# Fitting an antibody to an AraC-family regulator

This site poses a problem of mixed chemistry. Its helices present greasy side chains alongside charged ones, and a short loop offers backbone groups for hydrogen bonding. A binder has to cover the nonpolar patches without stranding polar groups away from water or a partner.

The target is an AraC-family transcriptional regulator from Actinomycetes, possibly a single domain of it: MRTLQRLFAEYAGISPAWMLRRLRLIEAAERVARGEEVRWAEVAAELGYSDQAHLSRDFTAAIGSTPTAYAAAQRPTGTSPLT

The starting binder is an antibody Fv: VH: EVQLLESGGGLEQPGGSLRLSCVVSGFFFFFYASNWVRQAPGKGLEWVAIIQGLINLKYHADSVKGRFTISRDDSKNTLFLQMNNLRAEDTAVYYCTTEIRPSADDPHSFWGQGTLVTVSS VL: DIVMTQSPLSLPVSPGEPASISCRSTQSLLDSGDNYLDWYLQKPGQSPQLLIYLSSKRSSGVPDRFSGSGSGTYFTLKISRVEAEDFGVYYCVQKLHFYRTFGQGTKLEIK

Modelled complex:
Amino acid sequence: MRTLQRLFAEYAGISPAWMLRRLRLIEAAERVARGEEVRWAEVAAELGYSDQAHLSRDFTAAIGSTPTAYAAAQRPTGTSPLT
Amino acid sequence: EVQLLESGGGLEQPGGSLRLSCVVSGFFFFFYASNWVRQAPGKGLEWVAIIQGLINLKYHADSVKGRFTISRDDSKNTLFLQMNNLRAEDTAVYYCTTEIRPSADDPHSFWGQGTLVTVSS
Amino acid sequence: DIVMTQSPLSLPVSPGEPASISCRSTQSLLDSGDNYLDWYLQKPGQSPQLLIYLSSKRSSGVPDRFSGSGSGTYFTLKISRVEAEDFGVYYCVQKLHFYRTFGQGTKLEIK
């Protein structure tokens, strides 16, 4: 919650719903980094995105790459099973 | 209002070190990936490094890997670039930049004014 | 490694004329229905500013004389009528991967 307190002290135009969605995207990215399978279309539906493209745009802004590129980058080169 | 202000540039000899800082105000950048981008005099833009601190993600361009380290201090809302073993080809203006999305599908790209690093003997 | 190649590298234009700049990538920038290709303008003595994101969407405050198009590996930025404030260096950049890759830049200059 330290991040939430700073956000309220320093931000403009960010809602609690936006912040929760952002934290859930980061949680999904951490699951991928731990080696868990993540179904991005299902994450998009769960988080209230109209489609995977909207999730991908927000994920890219938050994380720095698309979900697909992120998942590929988290796997060792030459050992990725499905990329 | 969002502002990014770089500092720490200057003149250094090959093999020397500098630490660049980028102080962000008007927005806490914790939720976004942040980058260093450089531009050698009269040349184009070259990406240097990216950080997303929430997931401890750092990547560096091959040209600086092992010599430069991106980091951040969330308590000071500050991005850093530690530059070691400097070379003449590192001479450039260094920008910090972040893309901010206060609403979905409305990105705002913010860049600092840049800080000049000169490496010469 | 995604390499971005712009053409032309220099584009002399008189005010009022149209301009067109192309950008090619060595890999597709299409992901989930969007192309992760942005266009920036760097005016003399200034930091880069975002013009177009996701290949075709204008950033806030960008005049409608700027338009972006293309998909996959080939993209175009068009200026319908060049104005005095449009001169500078235009860059395409891919944002699909963590490693950002800029094109070489296209200098739009007075003919």
């Amino acid at each position: 919650m330290r991040t939430l307190q700073r956000l309220f002290a320093e931000y403009a135009g960010i809602s609690p719903a936006w912040m929760l969605r952002r934290l859930r995207l980061i949680e999904a990215a951490e699951r991928v980094a731990r080696g868990e399978e993540v179904r991005w279309a299902e994450v998009a539906a769960e988080l209230g995105y109209s489609d995977q493209a909207h999730l991908s745009r927000d994920f890219t802004a938050a994380i720095g790459s698309t979900p697909t590129a992120y998942a590929a980058a988290q796997r060792p080169t030459g050992t990725s099973p499905l990329t | 209002e969002v502002q990014l202000l770089e500092s720490g540039g200057g003149l250094e000899q090959p093999g020397g070190s500098l630490r660049l800082s980028c102080v962000v105000s008007g927005f806490f950048f914790f939720f976004y990936a942040s980058n260093w981008v450089r531009q050698a005099p009269g040349k184009g833009l070259e990406w240097v490094a990216i950080i997303q601190g929430l997931i401890n993600l750092k990547y560096h361009a091959d040209s600086v890997k092992g010599r430069f380290t991106i980091s951040r201090d969330d308590s000071k809302n500050t991005l850093f670039l530690q530059m070691n073993n400097l070379r003449a080809e590192d001479t450039a203006v260094y920008y910090c930049t972040t893309e901010i999305r206060p609403s979905a599908d409305d990105p705002h790209s913010f860049w600092g004014q840049g800080t000049l690093v000169t490496v010469s003997s | 490694d995604i390499v971005m190649t712009q053409s032309p590298l220099s584009l002399p234009v008189s005010p009022g004329e149209p301009a067109s700049i192309s950008c090619r990538s060595t890999q597709s920038l299409l992901d989930s229905g969007d192309n992760y290709l942005d266009w920036y303008l760097q005016k003399p003595g200034q930091s880069p500013q975002l013009l177009i994101y996701l290949s075709s969407k204008r950033s806030s405050g960008v005049p409608d004389r700027f338009s972006g198009s293309g998909s996959g590996t080939y993209f175009t930025l068009k200026i319908s009528r060049v104005e005095a404030e449009d001169f500078g260096v235009y860059y395409c950049v891919q944002k699909l991967h963590f490693y950002r890759t800029f094109g070489q830049g296209t200098k739009l200059e007075i003919k």

Binder residues are marked HC (heavy chain) or LC (light chain), numbered sequentially along each chain; unmarked residues belong to the target. All structures and changes in binding here are predictions, not measurements. Each candidate adds mutations to the incumbent, the best design so far, and is compared with it.

## Candidate 1

HC Phe28 to Leu with HC Ala104 to Glu is expected to help. The phenylalanine has no steady contact, whereas the leucine rests against Tyr11 and Ile14, plausibly burying more nonpolar surface. HC Glu104 finds no lasting partner. Both mutations enter the incumbent, though their separate effects are unknown.

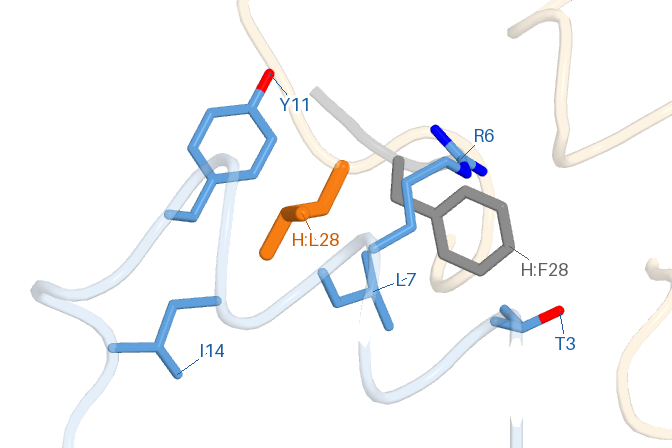
HC Phe28 to Leu near Leu7, Tyr11 and Ile14, with the old side chain gray, the new one orange and target residues blue. In every panel, a dashed line is a polar contact in that particular model; the text goes by what most predictions agree on, which may be fewer bonds.

## Candidate 2

Combining HC Arg101 to Met and LC Tyr36 to Arg is predicted to be harmful. The methionine still covers Ala61 and adds Arg57, but LC Arg36 keeps only Thr66 of the tyrosine's two threonine contacts. Hydrogen bonds to Arg22 and Gln52 also disappear. A positive charge may be unwelcome so near Arg57. The incumbent stays.

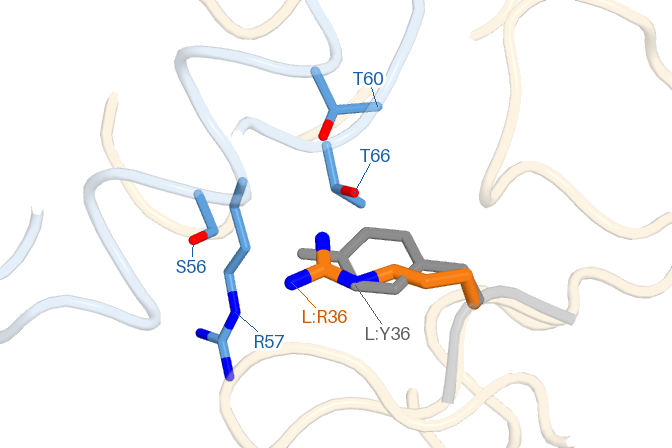
LC Tyr36 to Arg beside Ser56, Arg57, Thr60 and Thr66.

## Candidate 3

HC Phe31 to Asn plus LC Leu96 to Tyr is predicted to be harmless, with no gain, and is not kept. The pose shifts. The asparagine trades packing on Met19 and Arg22 for Ile14, while the tyrosine adds Ala69. Both retain their backbone hydrogen bonds, and new polar contacts elsewhere, including an HC Arg101 salt bridge to Asp58, may offset the lost ring.

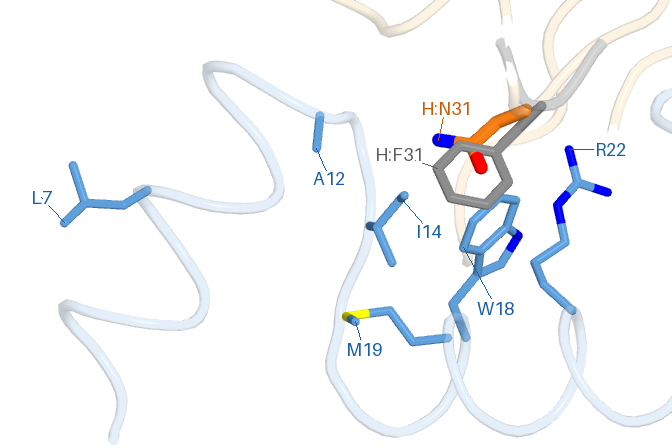
HC Phe31 to Asn among Ile14, Trp18, Met19 and Arg22.

## Candidate 4

With HC Phe30 to Ile and LC Phe98 to Leu, the candidate is expected to be a stronger binder. HC position 30 has no steady contact either way. In the incumbent, LC Phe98 only grazes the target; the leucine settles against Gly64, Ser65 and Tyr70, suggesting that a branched chain fits better than a flat ring. Both mutations are carried forward.

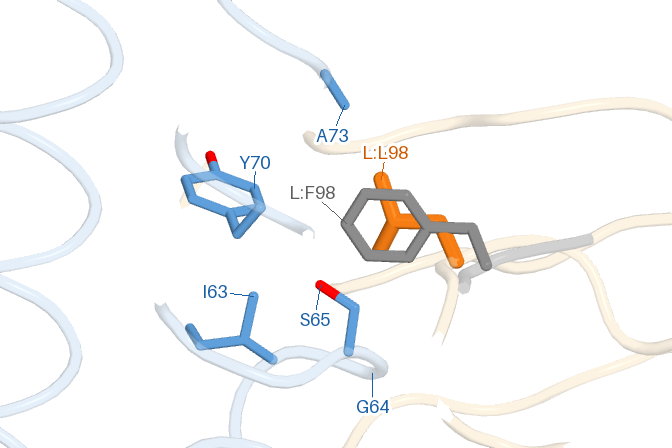
LC Phe98 to Leu near Gly64, Ser65 and Tyr70.

## Candidate 5

HC Leu57 to Lys and HC Arg101 to Leu together leave predicted binding about the same. The lysine largely lets go of Tyr70, but HC Gln52 takes up contact with that ring. HC Leu101 gives up a hydrogen bond to the Arg57 backbone yet lies against Arg57, Asp58 and Ala61, so packing may stand in for polarity. Neither mutation is kept.

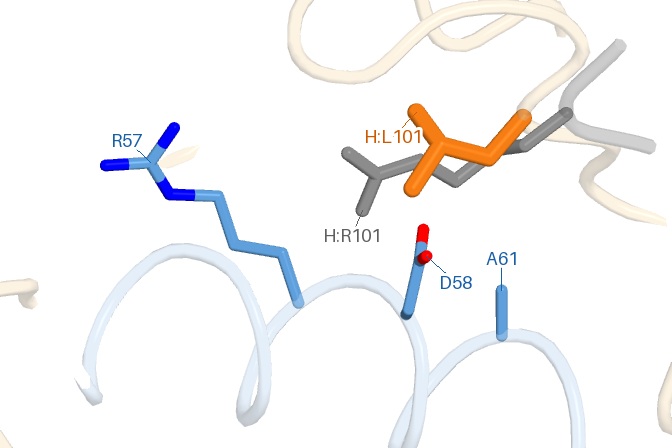
HC Arg101 to Leu beside Arg57, Asp58 and Ala61.

## Candidate 6

HC Leu57 to Phe, LC Asp34 to Trp and LC His97 to Ser are expected to hurt badly. No reliable pose emerges, so the new contacts cannot be read. Tryptophan cannot reproduce the aspartate's salt bridge to Arg57, one possible cause among three mutations. The incumbent stands.

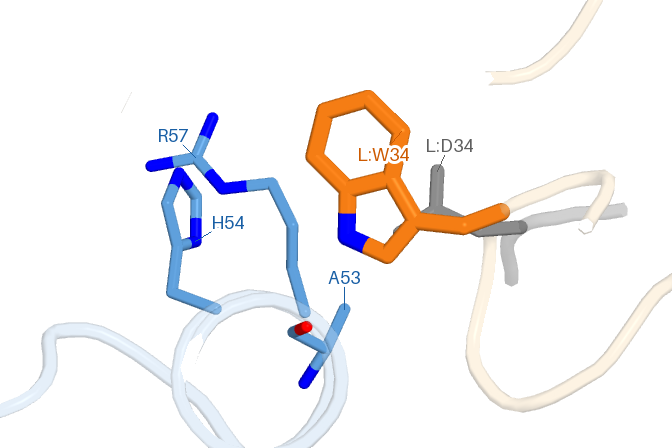
LC Asp34 to Trp near Ala53, His54 and Arg57.

## Candidate 7

HC Glu104 to Tyr with LC Leu54 to Thr is expected to give a weaker binder, and is dropped. In the current incumbent, the glutamate touches Tyr49 and His54, despite lying near negatively charged Asp58. The tyrosine contacts Arg57 instead, while the short threonine loses the leucine's hold on that arginine. Easing charge repulsion apparently does not repay the lost packing.

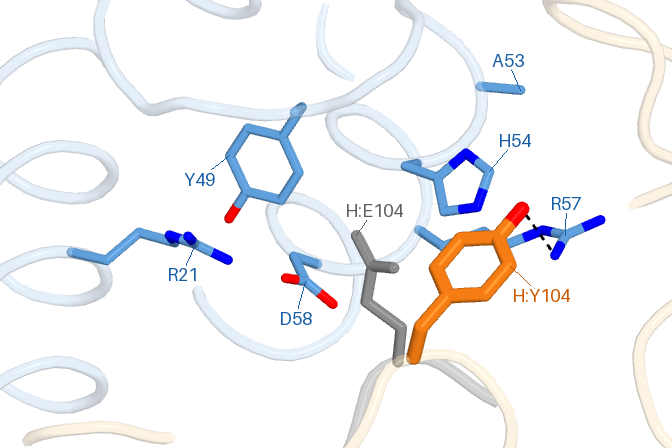
HC Glu104 to Tyr among Tyr49, His54, Arg57 and Asp58.

## Candidate 8

Pairing HC Arg101 to Pro with LC Asp31 to Ser is predicted to be very harmful. The proline loses the contacts with Arg57 and Ala61, and the serine forfeits hydrogen bonds to Thr66 and Thr68. The HC Asp105 salt bridge to Arg57 goes too, perhaps because proline's constrained backbone reshapes CDR-H3. Both mutations are discarded.

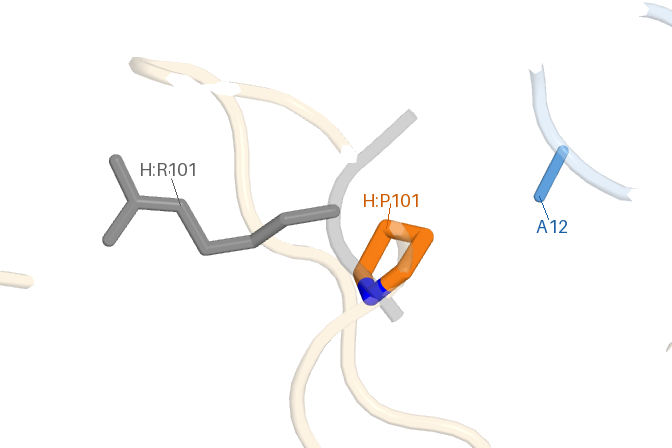
HC Arg101 to Pro, with the old binder laid onto the new pose and Ala12 drawn.

## Candidate 9

HC Phe31 to Leu, LC Ser32 to Asp and LC His97 to Phe are expected to hurt. The aspartate adds a hydrogen bond to Ser56, and the new phenylalanine meets Ala69. However, the leucine no longer reaches Leu23, and HC Ile55 slips off Ile26. Those nonpolar losses may outweigh the gains. The incumbent remains.

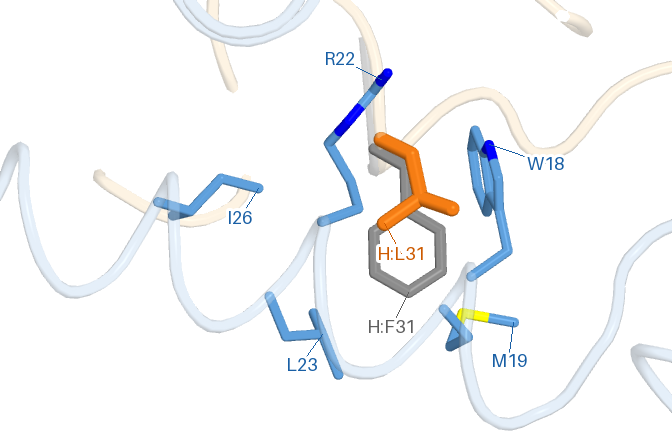
HC Phe31 to Leu against Trp18, Met19, Arg22 and Leu23.

## Candidate 10

A weaker binder is expected from HC Ile55 to Pro with LC Leu98 to Tyr. The proline keeps Glu30 but abandons Ile26 and Ile63. The tyrosine only skims the surface, much as phenylalanine does at this position. New backbone hydrogen bonds around Ala62 seem unable to compensate, and the pair is set aside.

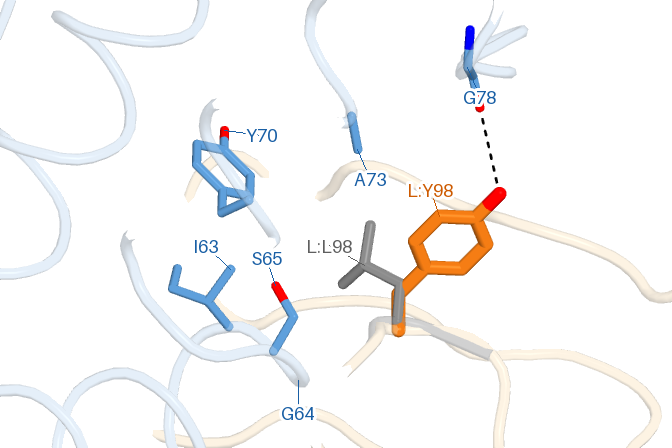
LC Leu98 to Tyr near Gly64, Ser65, Tyr70 and Ala73.

## Candidate 11

The candidate carrying HC Leu57 to Phe, LC Ser32 to Arg and LC Tyr36 to Gln is expected to be a much weaker binder. The phenylalanine maintains contact with Tyr70, and the arginine adds a hydrogen bond to Thr68. The glutamine, though, loses Thr60 and the tyrosine's hydrogen bond to the Arg57 backbone. These losses only partly explain so large a drop. Nothing is carried forward.

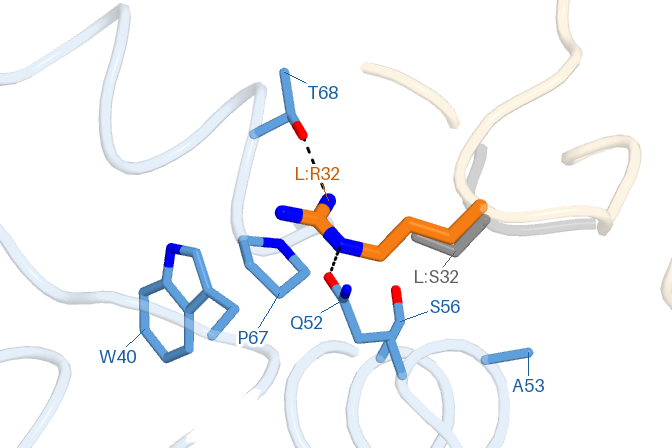
LC Ser32 to Arg near Gln52, Ser56 and Thr68.

## Candidate 12

HC Asp105 to Gln with LC Lys95 to Asn is predicted to be harmless but no improvement, so the incumbent stays. LC position 95 remains marginal, while the glutamine gives up a salt bridge to Arg57. That bridge may be dispensable because LC Asp34 already pairs with the same arginine.

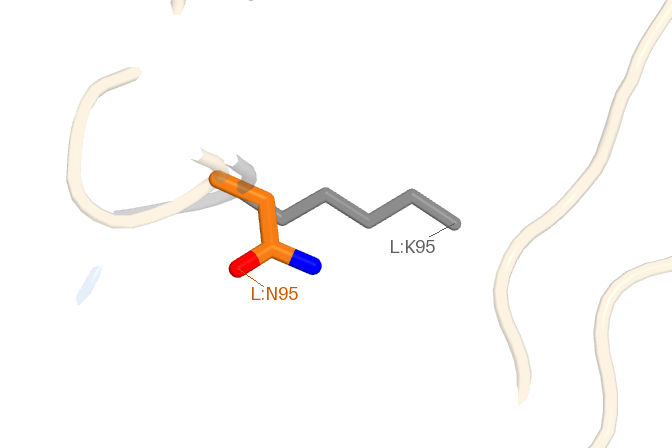
LC Lys95 to Asn, with no target residue close enough to draw.

## Candidate 13

LC Asp31 to Tyr, LC Asp34 to Thr and LC Leu98 to Val are predicted to be strongly harmful and are not kept. The tyrosine gains broad contact with Ser56 and Thr66 through Thr68. But the threonine reduces the Arg57 salt bridge to a hydrogen bond, and the shorter valine retains only Ser65. Extra contacts apparently cannot replace charge pairing and a close fit.

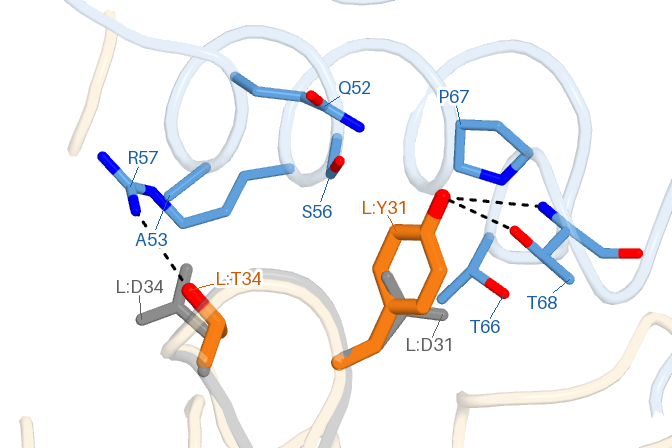
LC Asp31 to Tyr and LC Asp34 to Thr near Ser56, Arg57, Thr66 and Thr68.

## Candidate 14

HC Ile55 to Leu, HC Pro107 to Glu and LC Ser32 to Ala are predicted to be helpful. The leucine keeps Ile26, Glu30 and Ile63 and adds Ala29, perhaps because it branches farther from the backbone. HC position 107 still has no steady contact. The alanine loses a hydrogen bond to Gln52, and the HC Asp105 salt bridge lapses, but HC Ala33 gains a backbone hydrogen bond to Ala62. All three mutations join the incumbent, with the credit unresolved.

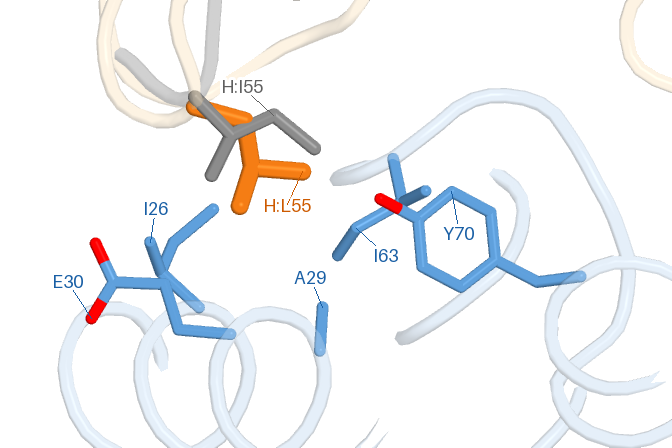
HC Ile55 to Leu among Ile26, Ala29, Glu30 and Ile63.

## Candidate 15

HC Lys58 to Ile together with HC Arg101 to Ala is expected to hurt. HC position 58 has no steady contact before or after. The alanine loses the arginine's packing on Arg57 and Ala61 and its salt bridge to Asp58. Given that leucine is tolerated here, missing bulk may matter more than missing charge. The incumbent is retained.

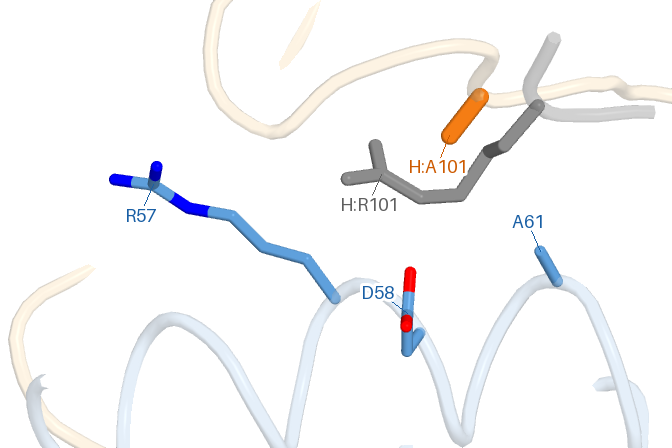
HC Arg101 to Ala beside Arg57, Asp58 and Ala61.

## What the predictions favor

The best design is candidate 14, which also inherits the mutations of candidates 1 and 4. It has a confidently modelled interface and is expected to be a much stronger binder than the start.

Its sequence: VH: EVQLLESGGGLEQPGGSLRLSCVVSGFLFIFYASNWVRQAPGKGLEWVAIIQGLLNLKYHADSVKGRFTISRDDSKNTLFLQMNNLRAEDTAVYYCTTEIRPSEDDEHSFWGQGTLVTVSS VL: DIVMTQSPLSLPVSPGEPASISCRSTQSLLDAGDNYLDWYLQKPGQSPQLLIYLSSKRSSGVPDRFSGSGSGTYFTLKISRVEAEDFGVYYCVQKLHLYRTFGQGTKLEIK

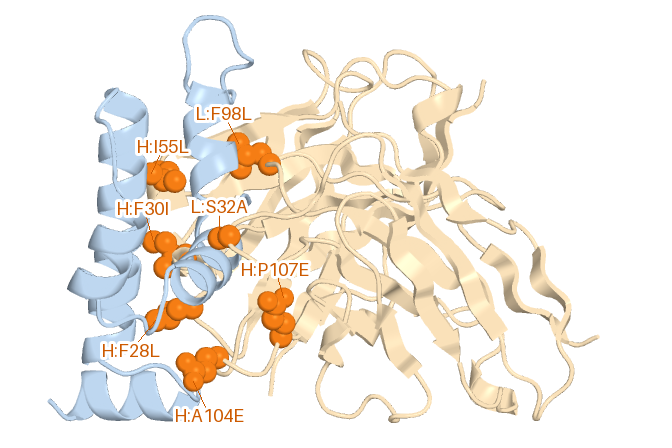
The final complex, with the target pale blue, the binder pale orange and side chains that differ from the start as orange spheres.

Because mutations always arrive in groups, preferences at single positions are inferences. The predictions favor well-fitted nonpolar side chains: leucine at HC 28 by Leu7 and Ile14, at HC 55 by Ile26 and Ile63, and at LC 98 by Gly64, Ser65 and Tyr70. HC Phe31 covers Trp18 through Leu23, although asparagine is tolerated in a shifted pose.

Around Arg57 and Thr66, they favor keeping LC Asp31 for hydrogen bonding, LC Asp34 for its salt bridge and LC Tyr36 for packing and a hydrogen bond. HC 101 suits arginine or leucine, with enough reach to cover Arg57 and Ala61. Hydrogen bonds from HC Ala33, HC Gln52, LC Leu96 and LC Arg100 hold the target's backbone between Ala61 and Thr66.

The predictions argue against proline at HC 55 or HC 101, aromatic rings or valine at LC 98, and, less clearly, phenylalanine at HC 57 or charge at LC 32. Above all, they disfavor gaining peripheral contacts at the expense of close packing or the LC Asp34 pairing with Arg57.